# Mutating a nanobody against bacterial single-stranded DNA-binding protein

The target was a bacterial single-stranded DNA-binding protein: MNALKNHVQLIGNLGQDPEIKQLESGKTLAKFSLATTESYKNKKGEYVNDTQWHSIIAWDNLAQIAEKYLHKGKQVALVGKLNHRQYEDKEGIKRYVTEIVASDLMMLGKREPATEDELPF

The starting binder was a 125-residue nanobody: EVQLVESGGGLVQPGGSLTLSCAASGFTFEINNMAWYRQAPGKKRELVAGINPGGNTNYMDSVKGRFTISRDNAKNSVYLQMNSLRAEDTAVYYCATSSRISVNAGLPESAYSLWGQGTLVTVSS

In silico complex, binder last:
């Protein structure tokens, strides 16, 4: 594998439980958002958080694992590829999205039972 | 206790068959990628077969059509059915696992964090 052509690696936390879709083809699709947050100190000495949201899709066995084991707040490491696609909405307007098609997933961290104060963002 | 225990190795004639088993404990077996590796004397350890949680498999070229990897999540076990054995298949066979879940069944060796003790397979007349 030559990763230089199209390769994304992220570590972050799910924004919501995965949305699962069973296609007529028999394929299973999972969709979820992943937050990556970086903290840095600005020129005034104040800590600032920069959070980016990434749209993740997973197919078949990864989708089934996402359904069963991933939930809001869960921290994961993933590898995937960028996929830019277009679709036509109900009004006939072309829309485009950028998604990350996951190929690898690792569930991270041992977490105590979650409270609102323990959410990653 | 987290461990992998291989069994089923032994002496077999060329052309014969043997089934290796690997029993896993202490981790969430159903979501881990599993593999069989082998190492012959004086050679580097090499991937024989891998299997992901969904049942997708990968085989080294020299064993395709002869070996079959399978898993039974209810028994926390992975198996290697070896048919049409040849002298070149003589090696210690290791079971290995990774928490890296992949659409690909074959992972780099460095991705496997837990290894069994190995079971010896000898193919000889």
């Amino acid at each position: 594998m030559n990763a230089l052509k199209n390769h994304v690696q992220l570590i972050g936390n799910l924004g919501q439980d995965p949305e699962i879709k069973q296609l007529e083809s028999g394929k299973t699709l999972a969709k979820f958002s992943l937050a990556t947050t970086e903290s840095y100190k600005n020129k005034k000495g104040e800590y600032v958080n920069d959070t980016q949201w990434h749209s993740i899709i997973a197919w078949d066995n990864l989708a089934q694992i996402a359904e069963k084991y991933l939930h809001k707040g869960k921290q994961v490491a993933l590898v995937g590829k960028l996929n830019h696609r277009q679709y036509e909405d109900k009004e006939g307007i072309k829309r485009y999205v950028t998604e990350i098609v996951a190929s690898d997933l690792m569930m991270l961290g041992k977490r105590e039972p979650a409270t609102e104060d323990e959410l990653p963002f | 206790e987290v461990q992998l225990v291989e069994s089923g190795g032994g002496l077999v004639q060329p052309g014969g068959s043997l089934t290796l088993s690997c029993a896993a404990s202490g981790f969430t077996f159903e979501i881990n990628n599993m593999a069989w590796y082998r190492q012959a004397p004086g050679k580097k350890r090499e991937l024989v077969a891998g299997i992901n949680p969904g049942g997708n498999t990968n085989y080294m070229d020299s064993v395709k059509g002869r070996f079959t990897i399978s898993r039974d999540n209810a028994k926390n076990s992975v198996y290697l059915q070896m048919n049409s054995l040849r002298a070149e298949d003589t090696a210690v066979y290791y079971c290995a696992t990774s928490s890296r879940i992949s659409v690909n069944a074959g992972l780099p060796e460095s991705a496997y964090s837990l290894w069994g003790q190995g079971t010896l397979v000898t193919v000889s007349s």

The site had a helical part and a strand. On the helical part, the nanobody's CDR1 loop set Thr28, Glu30 and Ile31 against target Tyr69, while Pro53 of CDR2 touched target Ile65. CDR3 residues Arg100 to Val103 ran alongside the target strand from Ser103 to Leu105, pairing with it through backbone hydrogen bonds.

All structures and outcomes here were computed rather than measured, and real binding may differ. Residues are numbered sequentially along each chain, not by an antibody scheme. Each variant was made from the best design so far, called the parent.

## R100F

Versus the parent, R100F was predicted to bind far worse. In CDR3, Arg100 had lain against target Asp104 and formed a salt bridge with it. With phenylalanine there, the nanobody could not be placed reliably. A nonpolar ring cannot pair with a carboxylate, so the lost charge probably contributed.

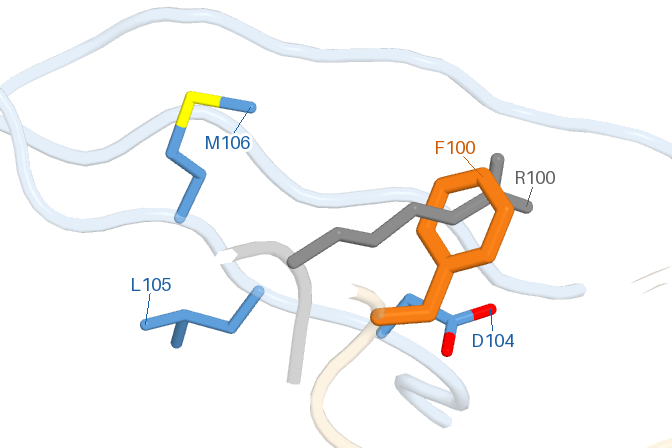
R100F, with the old side chain in gray, the new one in orange, and target Asp104, Leu105 and Met106 in blue. In every panel, a dashed line is a polar contact in that particular model; only those that persist from model to model count as bonds in the text.

## R100Y

In terms of predicted binding, R100Y was a step backward from the parent. Tyrosine touched target Asp104 and hydrogen-bonded to it, but the pose shifted and binder Ile101 lost contact with target Leu62. A neutral hydrogen bond apparently could not replace the salt bridge.

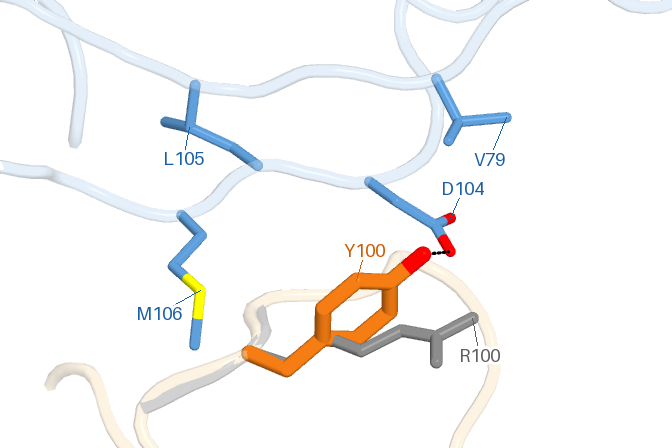
R100Y near target Val79, Asp104, Leu105 and Met106, with the old binder laid onto the new pose.

## R100N

The modelled interaction of the R100N variant lost much of the parent's strength. No dependable pose emerged. Asparagine is polar but short and uncharged, which suggested that polarity alone was not enough opposite target Asp104.

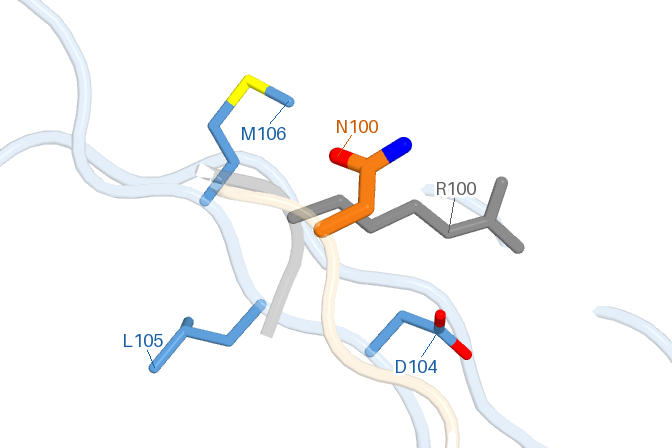
R100N laid onto the parent's pose, near target Asp104, Leu105 and Met106.

## T28W

Compared with the parent, T28W was expected to bind far worse. Thr28 in CDR1 had rested on target Tyr69, whereas the variant's placement was uncertain. The large indole may not have fitted where a small side chain had met the ring.

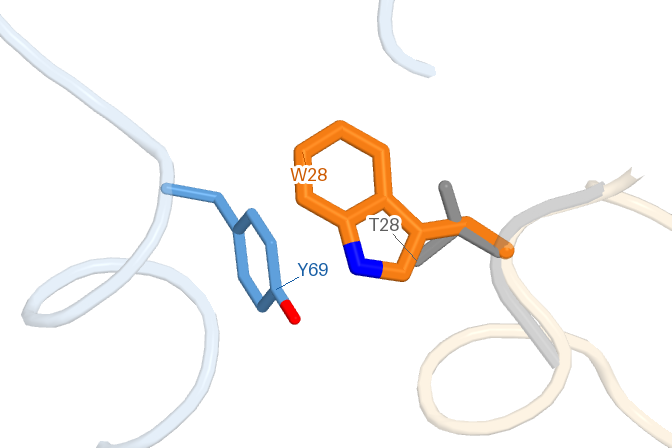
T28W laid onto the parent's pose, beside target Tyr69.

## I101W

For computed binding, I101W was a large step backward. Ile101 in CDR3 had joined both parts of the site, packing against target Leu62, Ile65 and Leu105 while its backbone hydrogen-bonded to that of Leu105. Tryptophan gave no trustworthy arrangement, perhaps because it was too bulky for this aliphatic patch.

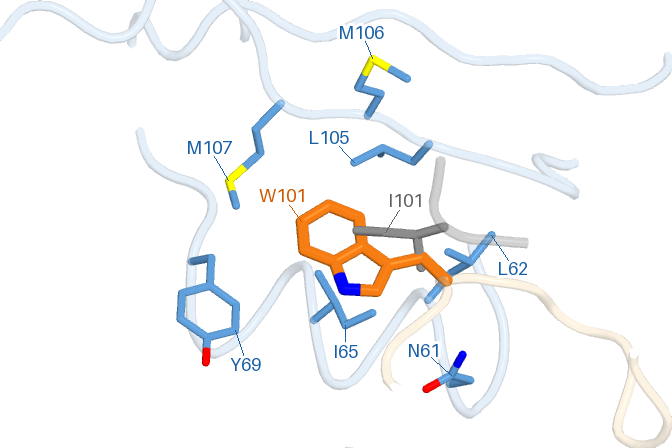
I101W among target residues including Leu62, Ile65, Tyr69, Leu105 and Met107.

## V103I

The predicted interaction of the V103I variant gained strength over the parent. Like valine, isoleucine at this CDR3 position lay against target Ser103 and paired with its backbone, although valine's contact with target Leu62 disappeared. Both residues are β-branched and suit a strand, and the contacts did not explain the gain. V103I was carried forward as the new parent.

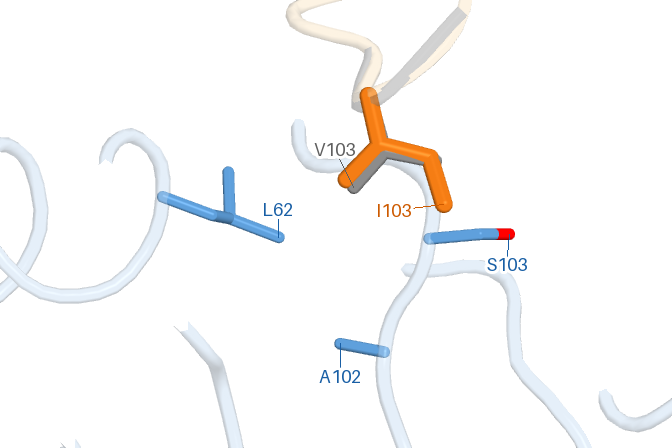
V103I beside target Leu62, Ala102 and Ser103.

## S102L

Versus the new parent, S102L was predicted to bind far worse. Ser102 in CDR3 had hydrogen-bonded to target Asp104, and the variant found no convincing pose. Leucine removed the hydroxyl and probably put nonpolar bulk beside a charged group.

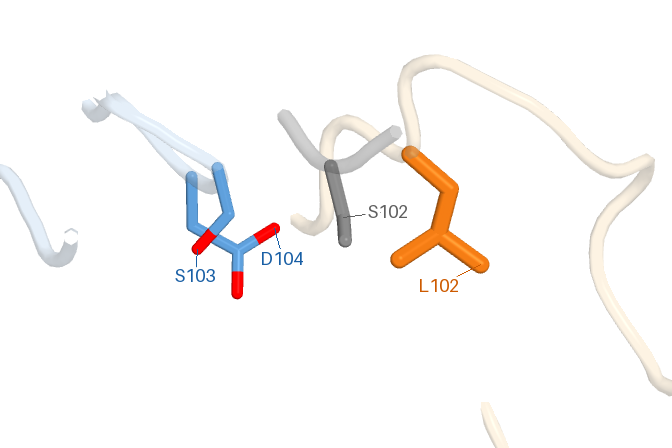
S102L beside target Ser103 and Asp104.

## R100Y on the V103I parent

In modelled binding, R100Y was a step backward from this parent too. Tyrosine again exchanged the salt bridge to target Asp104 for packing and a hydrogen bond. Seeing this in a second background supported the inference that the charge mattered.

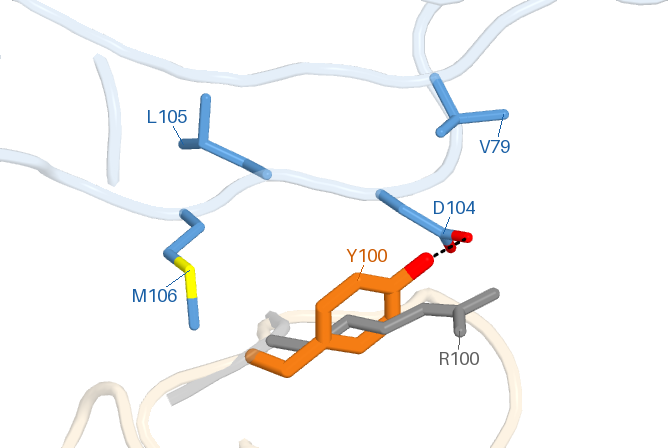
R100Y near target Val79, Asp104, Leu105 and Met106.

## T28V+N33Q

The computed interaction of the T28V+N33Q variant lost strength against the parent. In CDR1, Val28 did not keep threonine's contact with target Tyr69, and position 33 had no stable partner before or after. Binder Asn56 and Ile103 gained contacts with target Asn61 and Leu62, respectively. However, binder Glu30 lost its salt bridge to target Lys68, and binder Ser102 its hydrogen bond to target Asp104. These polar losses may have outweighed the new packing, though neither mutation could be blamed alone.

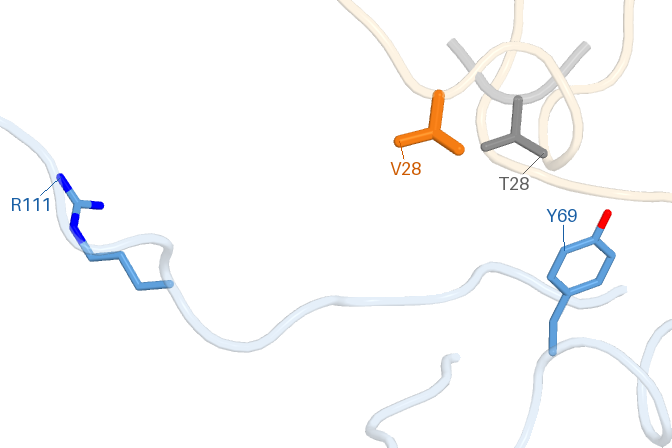
T28V near target Tyr69 and Arg111.

## E30D

Relative to the parent, E30D was expected to bind far worse. Glu30 in CDR1 had formed a salt bridge with target Lys68 while touching and hydrogen-bonding to target Tyr69. With aspartate, the complex could not be modelled with confidence. The charge was unchanged, so the likely problem was reach, since aspartate is one methylene shorter.

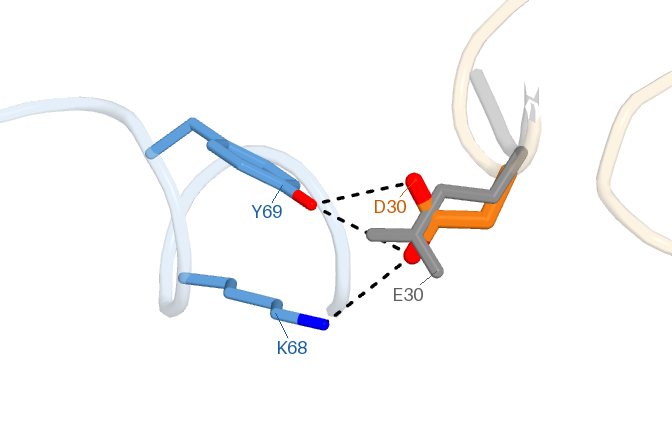
E30D beside target Lys68 and Tyr69.

## I101V

In terms of predicted binding, I101V was a major setback from the parent. Shortening the side chain that had nestled among target Leu62, Ile65 and Leu105 left no reliable pose. Together with I101W, this suggested that the patch required a particular size and shape as well as hydrophobicity.

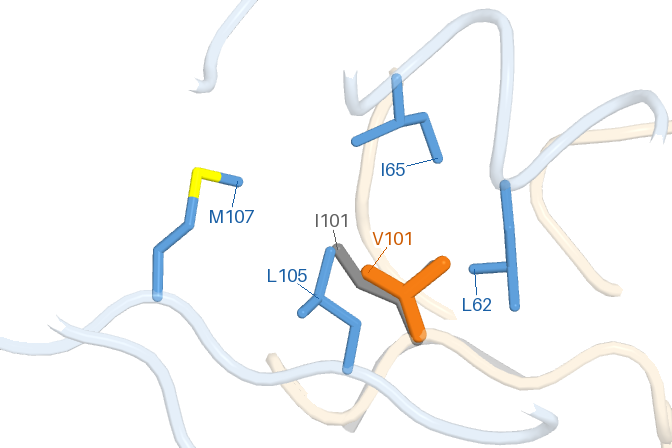
I101V among target Leu62, Ile65, Leu105 and Met107.

## I103T+A111S

The modelled interaction of the I103T+A111S variant was weaker than the parent's. In CDR3, Thr103 kept the packing and backbone hydrogen bond with target Ser103, and position 111 had no lasting target contact as either residue, but the pose shifted. Both mutations added polarity, which may have been unfavorable, but their effects could not be separated.

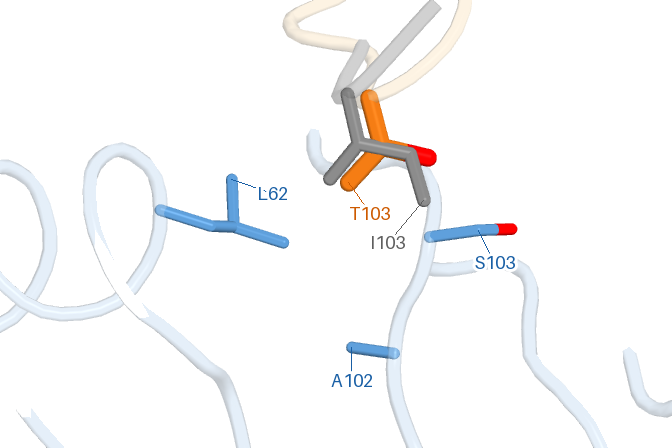
I103T beside target Leu62, Ala102 and Ser103.

## T28V+S99E

Versus the parent, T28V+S99E was predicted to bind better. Val28 rested on target Tyr69, as threonine had. In CDR3, Ser99 had only grazed target Leu105 and Met106, whereas Glu99 packed against Met106, plausibly helped by its longer side chain. That contact may have explained the gain, but neither mutation was tested alone. Both joined V103I in the parent.

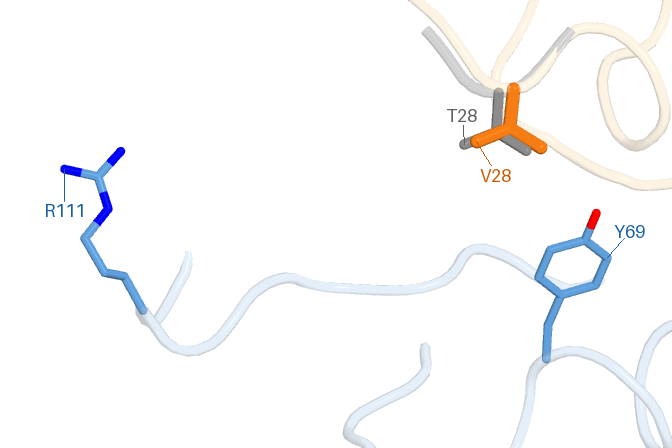
T28V near target Tyr69 and Arg111.

## N32R

For computed binding, N32R was an improvement over the parent. Neither residue at this CDR1 position made a consistent target contact, and binder Ile101 lost its packing against target Leu62, so the contacts did not account for the result. N32R was carried forward.

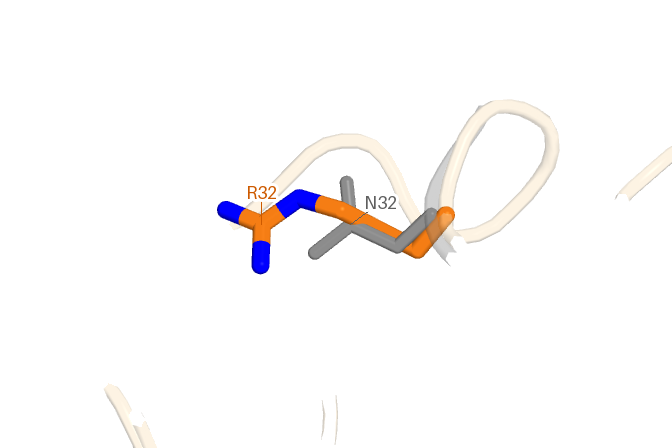
N32R, with no target residue close enough to be drawn.

## S98D

The predicted interaction of the S98D variant lost strength against the parent. Ser98 in CDR3 had brushed target Pro120, and aspartate made similarly faint contact with target Met106. In CDR2, Gly54 lost a backbone hydrogen bond that the parent had made to target Asn61, so the cost may have been indirect.

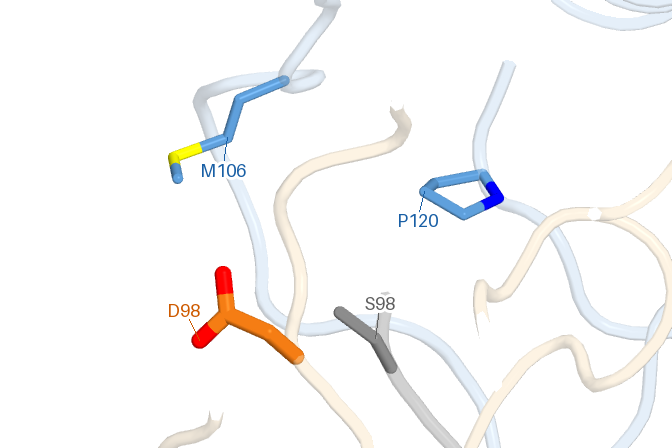
S98D near target Met106 and Pro120.

## R100L

Compared with the parent, R100L was expected to bind worse. In this parent, Arg100 lay against target Asp104, Pro120 and Phe121 and formed its salt bridge with Asp104. Leucine touched target Asp104 and Met106, but that packing apparently did not make up for the lost charge and loop contacts.

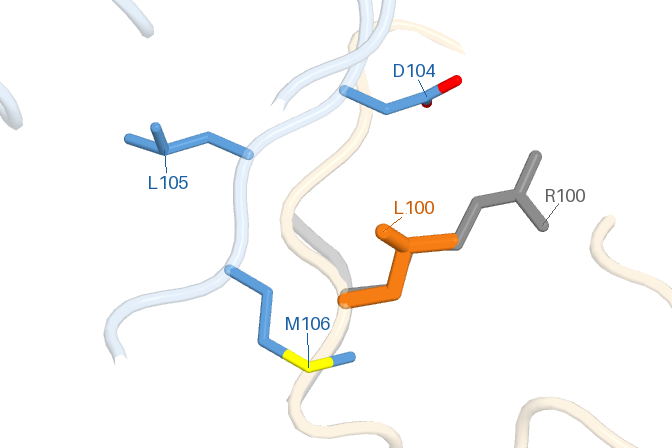
R100L near target Asp104, Leu105 and Met106, with the old binder laid onto the new pose.

## T28V+N32R+S99E+V103I

The best design overall carried T28V+N32R+S99E+V103I. Its interface was modelled with confidence, and it was predicted to bind far better than the starting nanobody.

Its sequence was: EVQLVESGGGLVQPGGSLTLSCAASGFVFEIRNMAWYRQAPGKKRELVAGINPGGNTNYMDSVKGRFTISRDNAKNSVYLQMNSLRAEDTAVYYCATSERISINAGLPESAYSLWGQGTLVTVSS

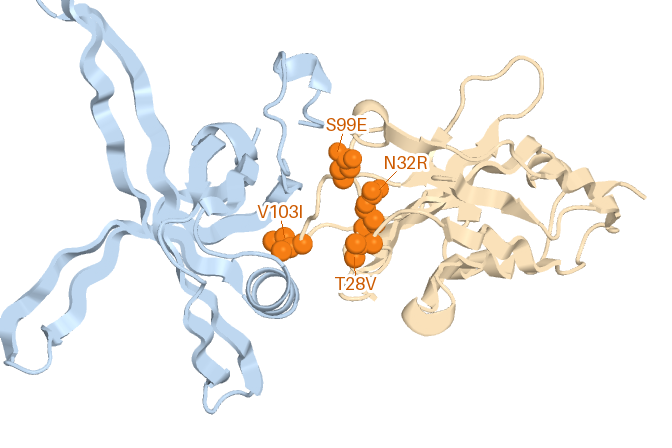
The final complex, with the target in pale blue, the binder in pale orange and the side chains changed by T28V+N32R+S99E+V103I as orange spheres.

## What this target wants from a binder

Along the target strand, the predictions favored a CDR3 that paired its backbone with target Ser103 and Leu105. Isoleucine was preferred at both binder positions involved, 103 and 101, and at 101 both a larger and a smaller side chain fared far worse. Target Asp104 was best served by the positive charge of binder Arg100 and the small, polar binder Ser102.

On the helical part, they favored the reach of binder Glu30 toward target Lys68 and Tyr69, with a compact residue at binder position 28. Binder Ile31 and Pro53 supplied hydrophobic packing but were never varied. Binder Glu99, against target Met106, was favored together with Val28, and binder Arg32 helped for reasons the contacts did not reveal.

The predictions argued against removing the charge at binder position 100, shortening Glu30, resizing Ile101, adding bulky hydrophobic residues at 28 or 102, and placing aspartate at 98.